# Side-chain substitutions in a minibinder against a DUF1428 protein

The target is a bacterial DUF1428 domain-containing protein. Its binding site is mostly helical, with contributions from strands and loops, and mixes hydrophobic and charged side chains.

Target sequence: MSYIDGFVIAVPTANRQKFIEHAKAGDGVFMDLGATRVVECWGDDVKDGKVTDFRRAVQAMDDETVAFSWIEWPDRATRDAAYAIMAEWMNNPEKADPRMNPETNPMPFDGKRLIFGGFAPLVDLGGGVQDKEA

Starting 75-residue minibinder: SREEKAERYYAVFREAQKELRRRVEEAAEEYGLSDEELEALYNRELAGLVMDFLMYGGWYLDNGSDDDLRAYFFQ

Predicted starting complex, target first:
């Protein structure tokens, strides 16, 4: 069963190009570790909500754009193993992929406001061939 | 220096990972988890810890103090 990591990120609007460069490097590591697809989306038509919205979710400032991103994994076990490998790299930095090292791939946004989570697909129409459970 | 901050960053990760393992082991004993259930829980929690460090570290290395780093992860 496929598995999704989801991200919502407040990125300084002026850092759009730096964000693309940072994301390409980091997303390459996820792909090398077994992800099947990574998508990074730049906010285009993100509305202010009456109760909540994407901007409030990440405390986006006036000079920031919301990025909406996800990683598709073939299953949760592959996803969990990838993060365990990255933990090994943090324990042995000489063996780490430099694309995951904040010194060599600096982050062009405030990582403290990033939201991240894992999601199991419940409905997946048009994403593949006859693979639905039921 | 950035080199000293990077060393501190990785050392704090190691400490946080050990603490996470302890907390998961305590929960496993409390709730009667099997060894397999314990490892699954640990690996799920480890993914979150890794992401927190990756995201925080990029901002921290340029801006934060060593005390800020510990406060952020050990509350």
């Amino acid at each position: 069963m496929s598995y999704i990591d989801g991200f919502v990120i407040a990125v300084p609007t002026a850092n759009r190009q730096k964000f693309i460069e940072h994301a390409k490097a980091g997303d390459g590591v996820f792909m090398d570790l077994g992800a099947t697809r990574v998508v990074e989306c730049w906010g285009d038509d993100v509305k202010d909500g009456k109760v909540t919205d994407f901007r409030r979710a990440v405390q986006a400032m006036d000079d920031e754009t919301v990025a909406f991103s996800w990683i598709e994994w073939p299953d949760r076990a592959t996803r969990d193993a990838a993060y365990a490998i990255m933990a090994e790299w943090m324990n042995n930095p000489e063996k780490a992929d430099p694309r995951m090292n904040p010194e060599t791939n600096p982050m062009p946004f405030d990582g403290k406001r990033l939201i991240f989570g894992g999601f199991a697909p419940l409905v997946d129409l048009g994403g593949g061939v006859q693979d639905k459970e039921a | 220096s950035r080199e000293e901050k990077a060393e501190r960053y990785y050392a704090v990760f190691r400490e946080a990972q050990k603490e996470l393992r302890r907390r998961v082991e305590e929960a496993a004993e409390e709730y009667g988890l099997s060894d397999e259930e314990l490892e699954a829980l640990y690996n799920r929690e480890l993914a979150g810890l890794v992401m927190d460090f990756l995201m925080y570290g990029g901002w921290y290395l340029d801006n934060g103090s060593d005390d800020d780093l510990r406060a952020y992860f050990f509350q």

The structures and binding effects here are model predictions, so experiments could show something different. Each round modifies the template, meaning the best design so far. Residues belong to the binder unless marked as the target's.

## Round 1: W59R

For W59R, the model expects binding to fall. Trp59 on helix 2 only grazes target Asp110 and Gly111. Arginine lies against target Lys112, bringing two positive charges together, which probably explains the loss. The template keeps tryptophan.

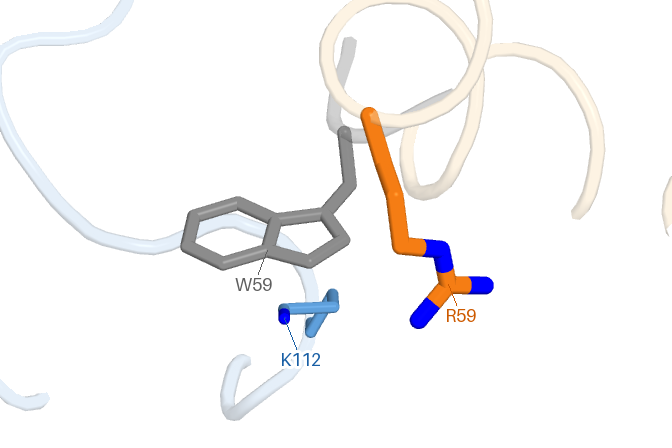
W59R beside target Lys112, with the old side chain gray, the new one orange and the target blue. In every panel, a dashed line is a polar contact in that particular model; the description keeps to bonds found in a majority of the models.

## Round 2: Q17I/L61K/Y72D

Q17I/L61K/Y72D gives a binder predicted to be far looser than the template. On helix 1, isoleucine cannot make Gln17's hydrogen bond to target Asn91. On helix 2, Lys61 trades packing against target Pro102 for a salt bridge to target Glu103. Position 72, on helix 3, has no lasting contact either way. The blame cannot be divided, and none is kept.

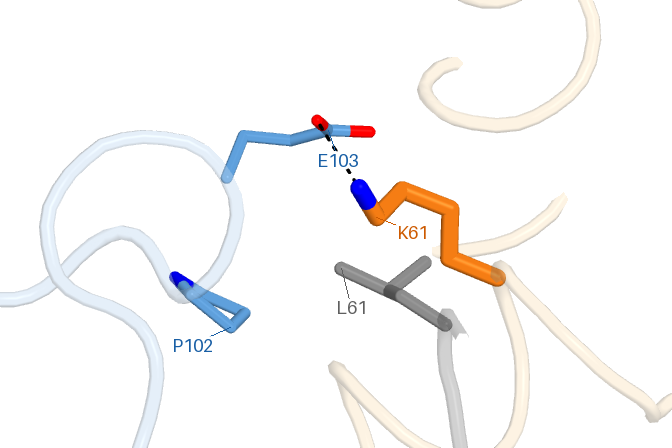
L61K with target Pro102 and Glu103.

## Round 3: N43K

The binder is changed by N43K, with no net effect on predicted binding. Asn43 on helix 2 rests against target Asp80. You might expect lysine to form a salt bridge there, but it hardly meets the aspartate. The template is unchanged.

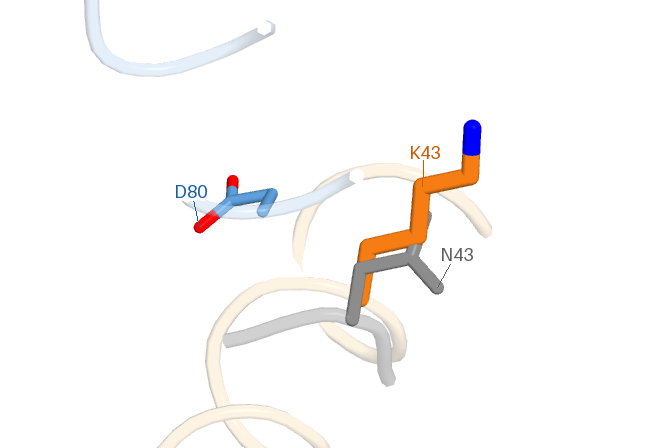
N43K with target Asp80.

## Round 4: F53I/L61G

F53I/L61G appears highly detrimental to modelled binding and is dropped. Ile53 on helix 2 still meets target Met90, as phenylalanine does, while Gly61 loses target Pro102. A smaller hydrophobic surface and glycine's tendency to loosen helices could both contribute.

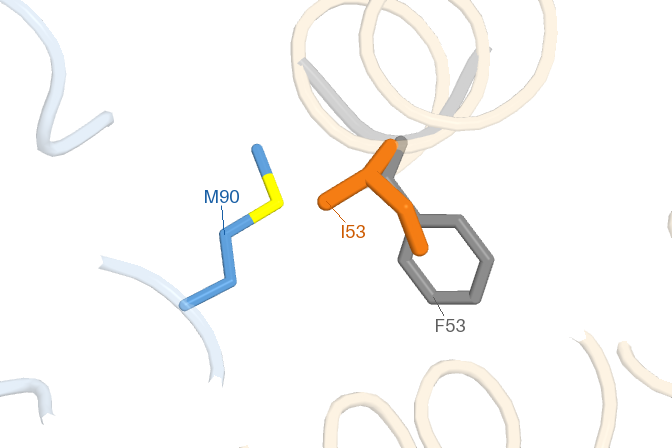
F53I with target Met90.

## Round 5: A47K/Y72W

For A47K/Y72W, the model expects binding to fall sharply, so neither is kept. Ala47 on helix 2 sits against target Tyr83, where lysine may not fit. The variant cannot be placed reliably on the target, so its contacts offer no explanation.

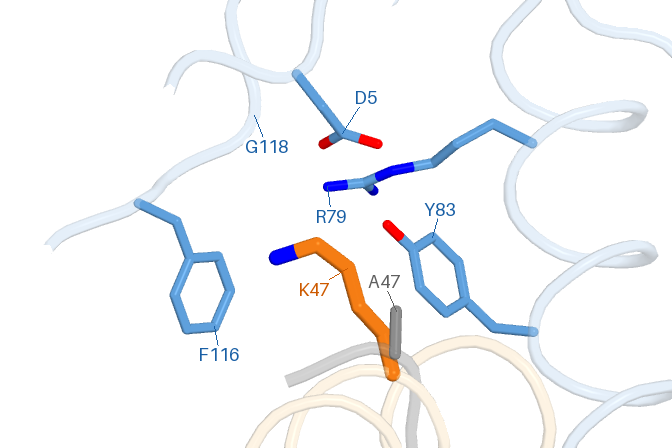
A47K with target Arg79, Tyr83 and Phe116.

## Round 6: A47R

With A47R alone, the binder is predicted to be much looser than the template. Arginine forms a salt bridge with target Asp80 but approaches the positive target Arg76 and Arg79. Leu46 loses target Ala84 and Val50 loses target Tyr83, while Arg2 gains hydrogen bonds to the backbone of target Pro102 and Glu103. This suggests that the long side chain shifts the binder out of its seat. Ala47 stays.

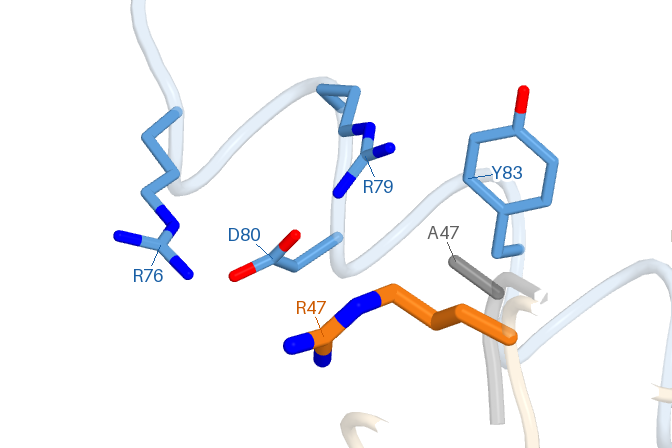
A47R with target Arg76, Arg79, Asp80 and Tyr83.

## Round 7: Y56E/G58E

The binder receives Y56E/G58E on helix 2, and predicted binding is impaired. Glu56 still lies against target Lys112, and Glu58 gains packing with target Pro102 and a hydrogen bond to the backbone of target Met107. However, Met55 loses target Gly111. The new contacts may not repay the cost of stripping water from two carboxylates. Both are discarded.

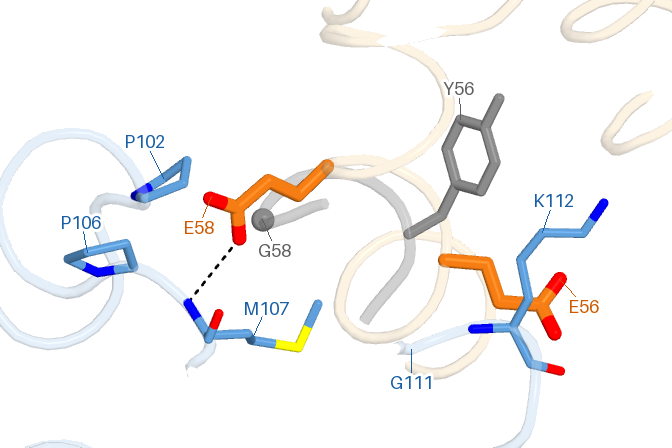
Y56E/G58E with target Pro102, Met107, Gly111 and Lys112.

## Round 8: G57Y

G57Y appears beneficial to computed binding and joins the template. Gly57 on helix 2 scarcely reaches target Pro102, whereas tyrosine packs against target Pro102 and Glu103 and hydrogen-bonds to the latter. Phe53 and Leu54 also gain the proline. Fuller coverage of this loop seems to outweigh the contacts that Phe13, Met55 and Leu61 give up.

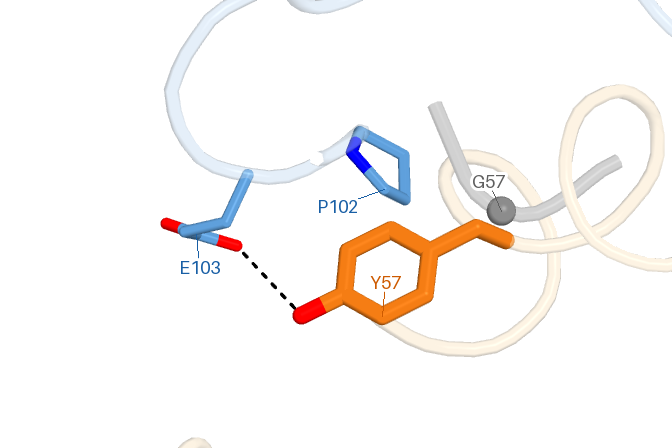
G57Y with target Pro102 and Glu103.

## Round 9: R44S/Y57P/Y72E

For R44S/Y57P/Y72E, the model expects binding to drop steeply. Ser44 on helix 2 replaces a like-charge pairing with a hydrogen bond to target Arg76, and Glu72 makes no persistent contact. Pro57 loses target Glu103, and Arg14, Val50 and Phe53 lose contacts too. Helix distortion by proline is a plausible cause, though it is not isolated. The template stands.

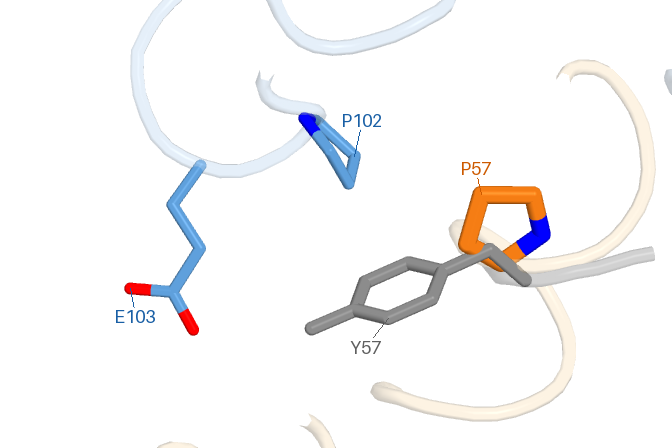
Y57P with target Pro102 and Glu103.

## Round 10: F13Q/A47G/M51L

F13Q/A47G/M51L yields a much looser binder in the prediction and is set aside. Gln13 on helix 1 puts a polar group against target Met90, Gly47 nearly loses target Tyr83, and Leu51 keeps target Tyr83 and Phe116 but misses target Phe7. Thinner hydrophobic packing probably outweighs the gains, which include a Gln17 hydrogen bond to the backbone of target Ala87.

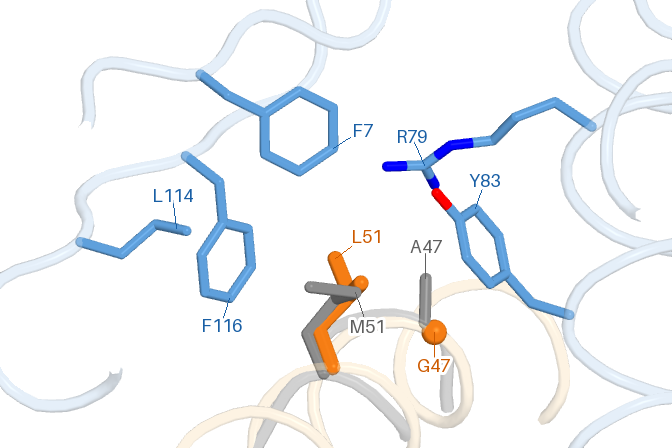
A47G/M51L with target Phe7, Tyr83 and Phe116.

## Round 11: Q17N/Y57K

The binder is changed by Q17N/Y57K, and modelled binding suffers. Asparagine, one carbon shorter than glutamine, loses the hydrogen bond to target Asn91. Lys57 keeps target Pro102 but does not pair with target Glu103, despite their opposite charges. Phe53 and Leu54 also leave the proline. Either substitution could be responsible, and neither is retained.

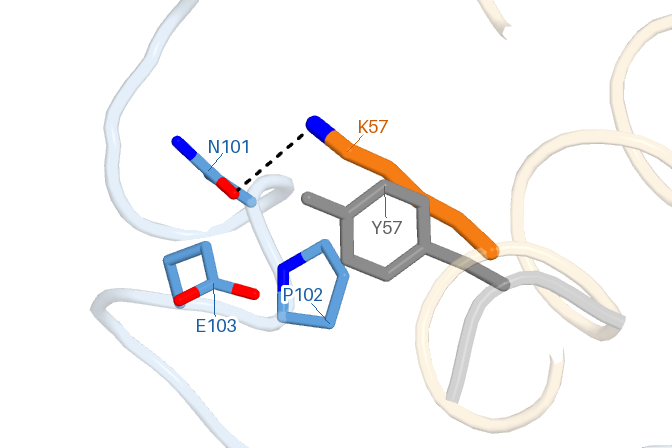
Y57K with target Asn101, Pro102 and Glu103.

## Round 12: V50S

V50S appears severely detrimental to predicted binding. Val50 on helix 2 nestles among target Tyr83, Ala87 and Met90. Serine hydrogen-bonds to the tyrosine's backbone but packs only against the methionine. This patch seems to need nonpolar bulk more than a hydrogen bond, so valine stays.

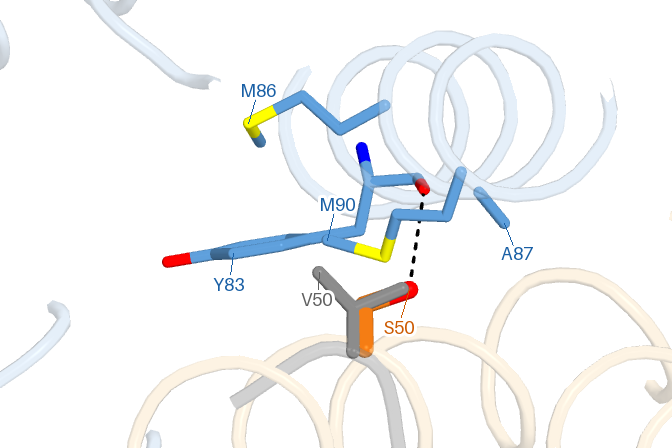
V50S with target Tyr83, Met86, Ala87 and Met90.

## Round 13: R44Y

For R44Y, the model expects binding to hold. Tyrosine preserves the packing against target Arg76 and removes the neighboring positive charge. That repulsion may cost little, perhaps because water screens it. The template keeps Arg44.

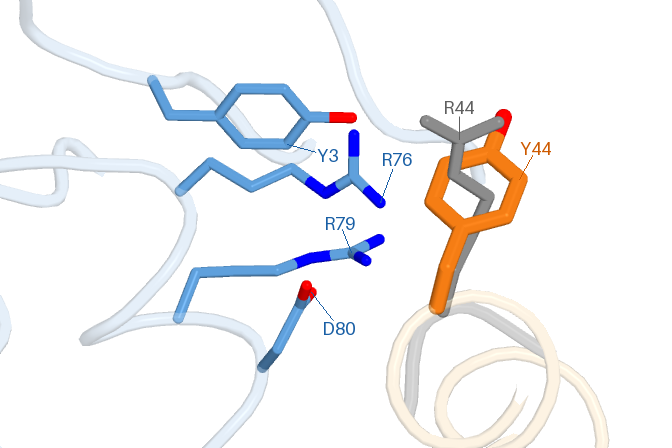
R44Y with target Tyr3, Arg76, Arg79 and Asp80.

## Round 14: M55A/Y57E/D66V

M55A/Y57E/D66V makes a binder predicted to be tighter, and it becomes the template. Ala55 keeps target Gly111 but gives up target Leu114, Glu57 keeps target Pro102 but gives up target Glu103, and position 66 on helix 3 has no regular contact before or after.

Elsewhere, Phe13 regains target Ala87 and Tyr72 reaches target Lys112, while Val50, Phe53 and Leu54 shed some packing. The binder may settle differently around the smaller alanine, but the contacts do not clearly explain the gain, and no single substitution can claim it.

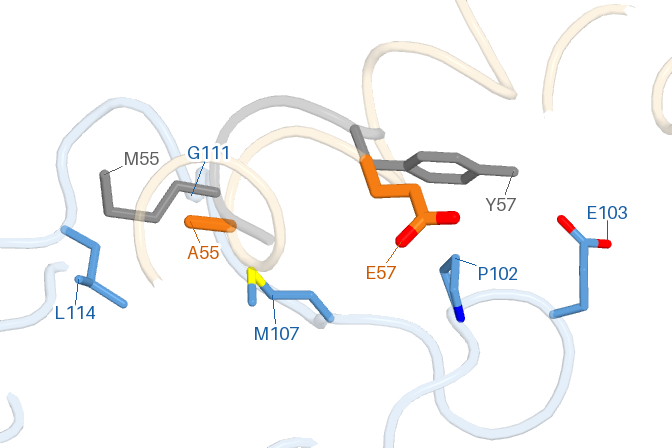
M55A/Y57E with target Pro102, Glu103, Gly111 and Leu114.

## Round 15: L54A/Y72F

The binder receives L54A/Y72F, and weaker predicted binding follows. Leu54 on helix 2 lies against target Met90 and Met100, and alanine is apparently too short to fill that space. Phe72, lacking tyrosine's hydroxyl, no longer holds target Lys112. Both losses may matter, and neither substitution is kept.

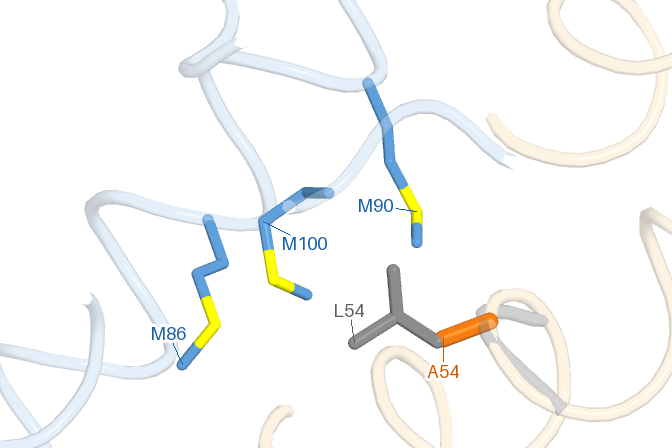
L54A with target Met86, Met90 and Met100.

## Round 16: G58F/W59Q

G58F/W59Q appears detrimental to computed binding and is dropped. Phe58 packs against target Pro102 and Pro106, where glycine only brushes the former. Gln59 keeps target Lys112 and adds a hydrogen bond to target Asp110. These added contacts leave the decline unexplained.

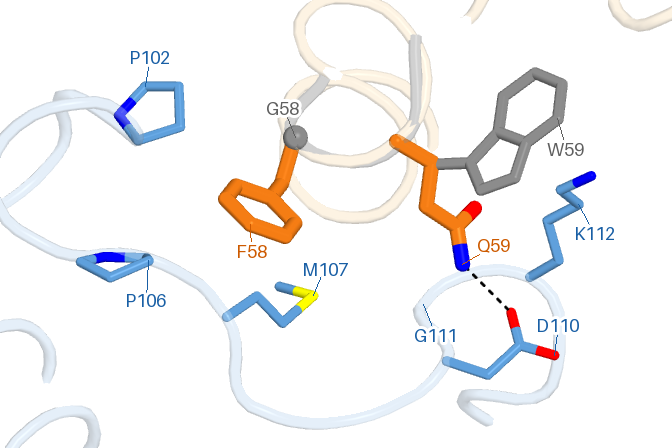
G58F/W59Q with target Pro102, Pro106, Asp110 and Lys112.

## Round 17: Y72E

For Y72E, the model expects binding to stay about level. Glutamate gives up most of tyrosine's contact with target Lys112 and forms no salt bridge, suggesting that this contact contributes little. Tyr72 remains.

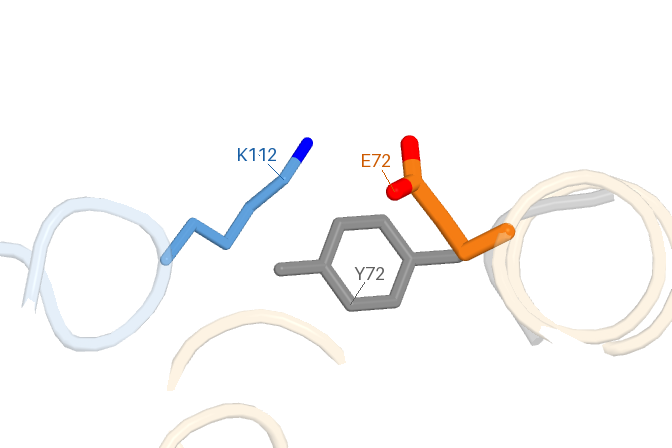
Y72E with target Lys112.

## Round 18: G48V/F53M

With G48V/F53M, the binder is predicted to be far looser than the template. Position 48 on helix 2 still only skims target Phe116, and Met53 still meets target Met90. Tyr72 loses target Lys112 while Leu61 gains target Pro102. These small shifts hardly explain the fall; crowding by valine or loss of the aromatic ring might. Both are discarded.

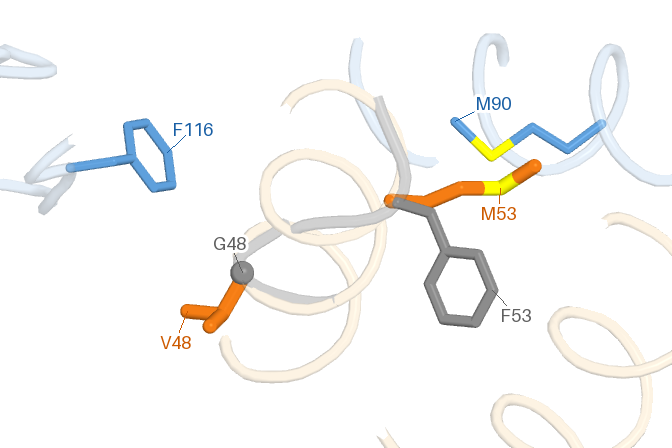
G48V/F53M with target Met90 and Phe116.

## Round 19: N43A/Y56F

The binder is changed by N43A/Y56F, and predicted binding is enhanced, so both enter the template. Ala43 still meets target Asp80 and Phe56 still meets target Lys112, while Tyr10 loses target Met90. No new contact accounts for the gain. Alanine's preference for helices, or having fewer polar groups to dehydrate, could contribute.

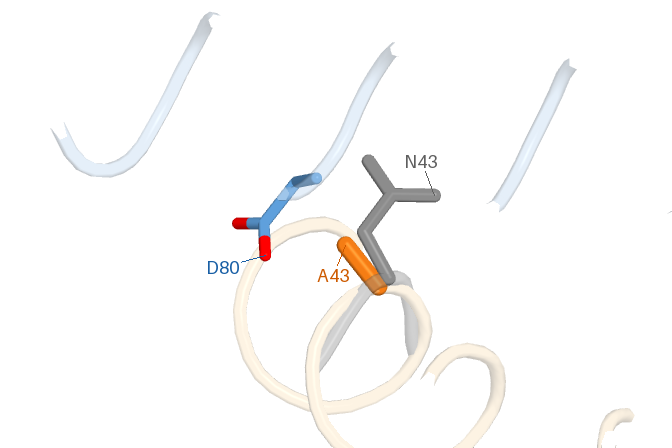
N43A with target Asp80.

## The resulting design

The best design comes from round 19 and is predicted to bind far better than the start, with a confidently modelled interface. It carries N43A/M55A/Y56F/G57E/D66V.

Final sequence: SREEKAERYYAVFREAQKELRRRVEEAAEEYGLSDEELEALYARELAGLVMDFLAFEGWYLDNGSVDDLRAYFFQ

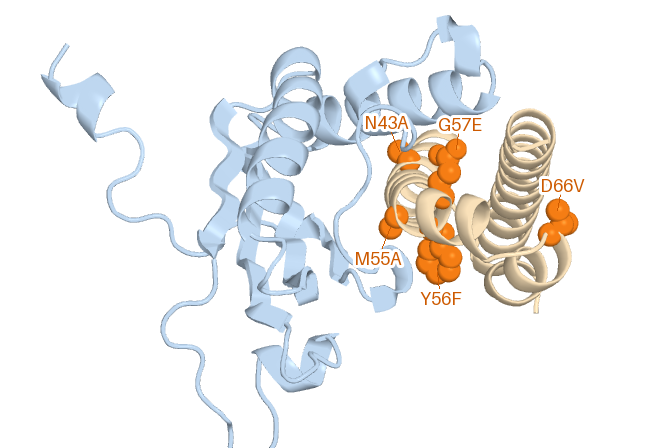
The final complex, with the target pale blue, the binder pale orange and side chains that differ from the start as orange spheres.

## What this target wants from a binder

The predictions favor a hydrophobic face on helix 2. The clearest evidence, from single substitutions, supports small Ala47 against target Tyr83 and nonpolar Val50 against target Tyr83 and Ala87. Combined substitutions suggest keeping Gly48, a long Met51 reaching target Phe7 and Phe116, an aromatic Phe53 on target Met90, and a bulky Leu54 between target Met90 and Met100. With the same caveat, helix 1 does best with Phe13 over target Ala87 and Met90, and Gln17 hydrogen-bonded to target Asn91.

Around that core, the favored design has alanines at 43 and 55, and aromatic residues at 56 and 59 against target Lys112. Position 57 covers target Pro102, where tyrosine helps by itself and glutamate works in combination. Positions 43, 44 and 72 each tolerate a very different side chain.

The predictions argue against long positive side chains at 47, serine at 50, arginine at 59 and, less directly, new prolines or glycines in helix 2. They also discourage trading core packing for a salt bridge or hydrogen bond.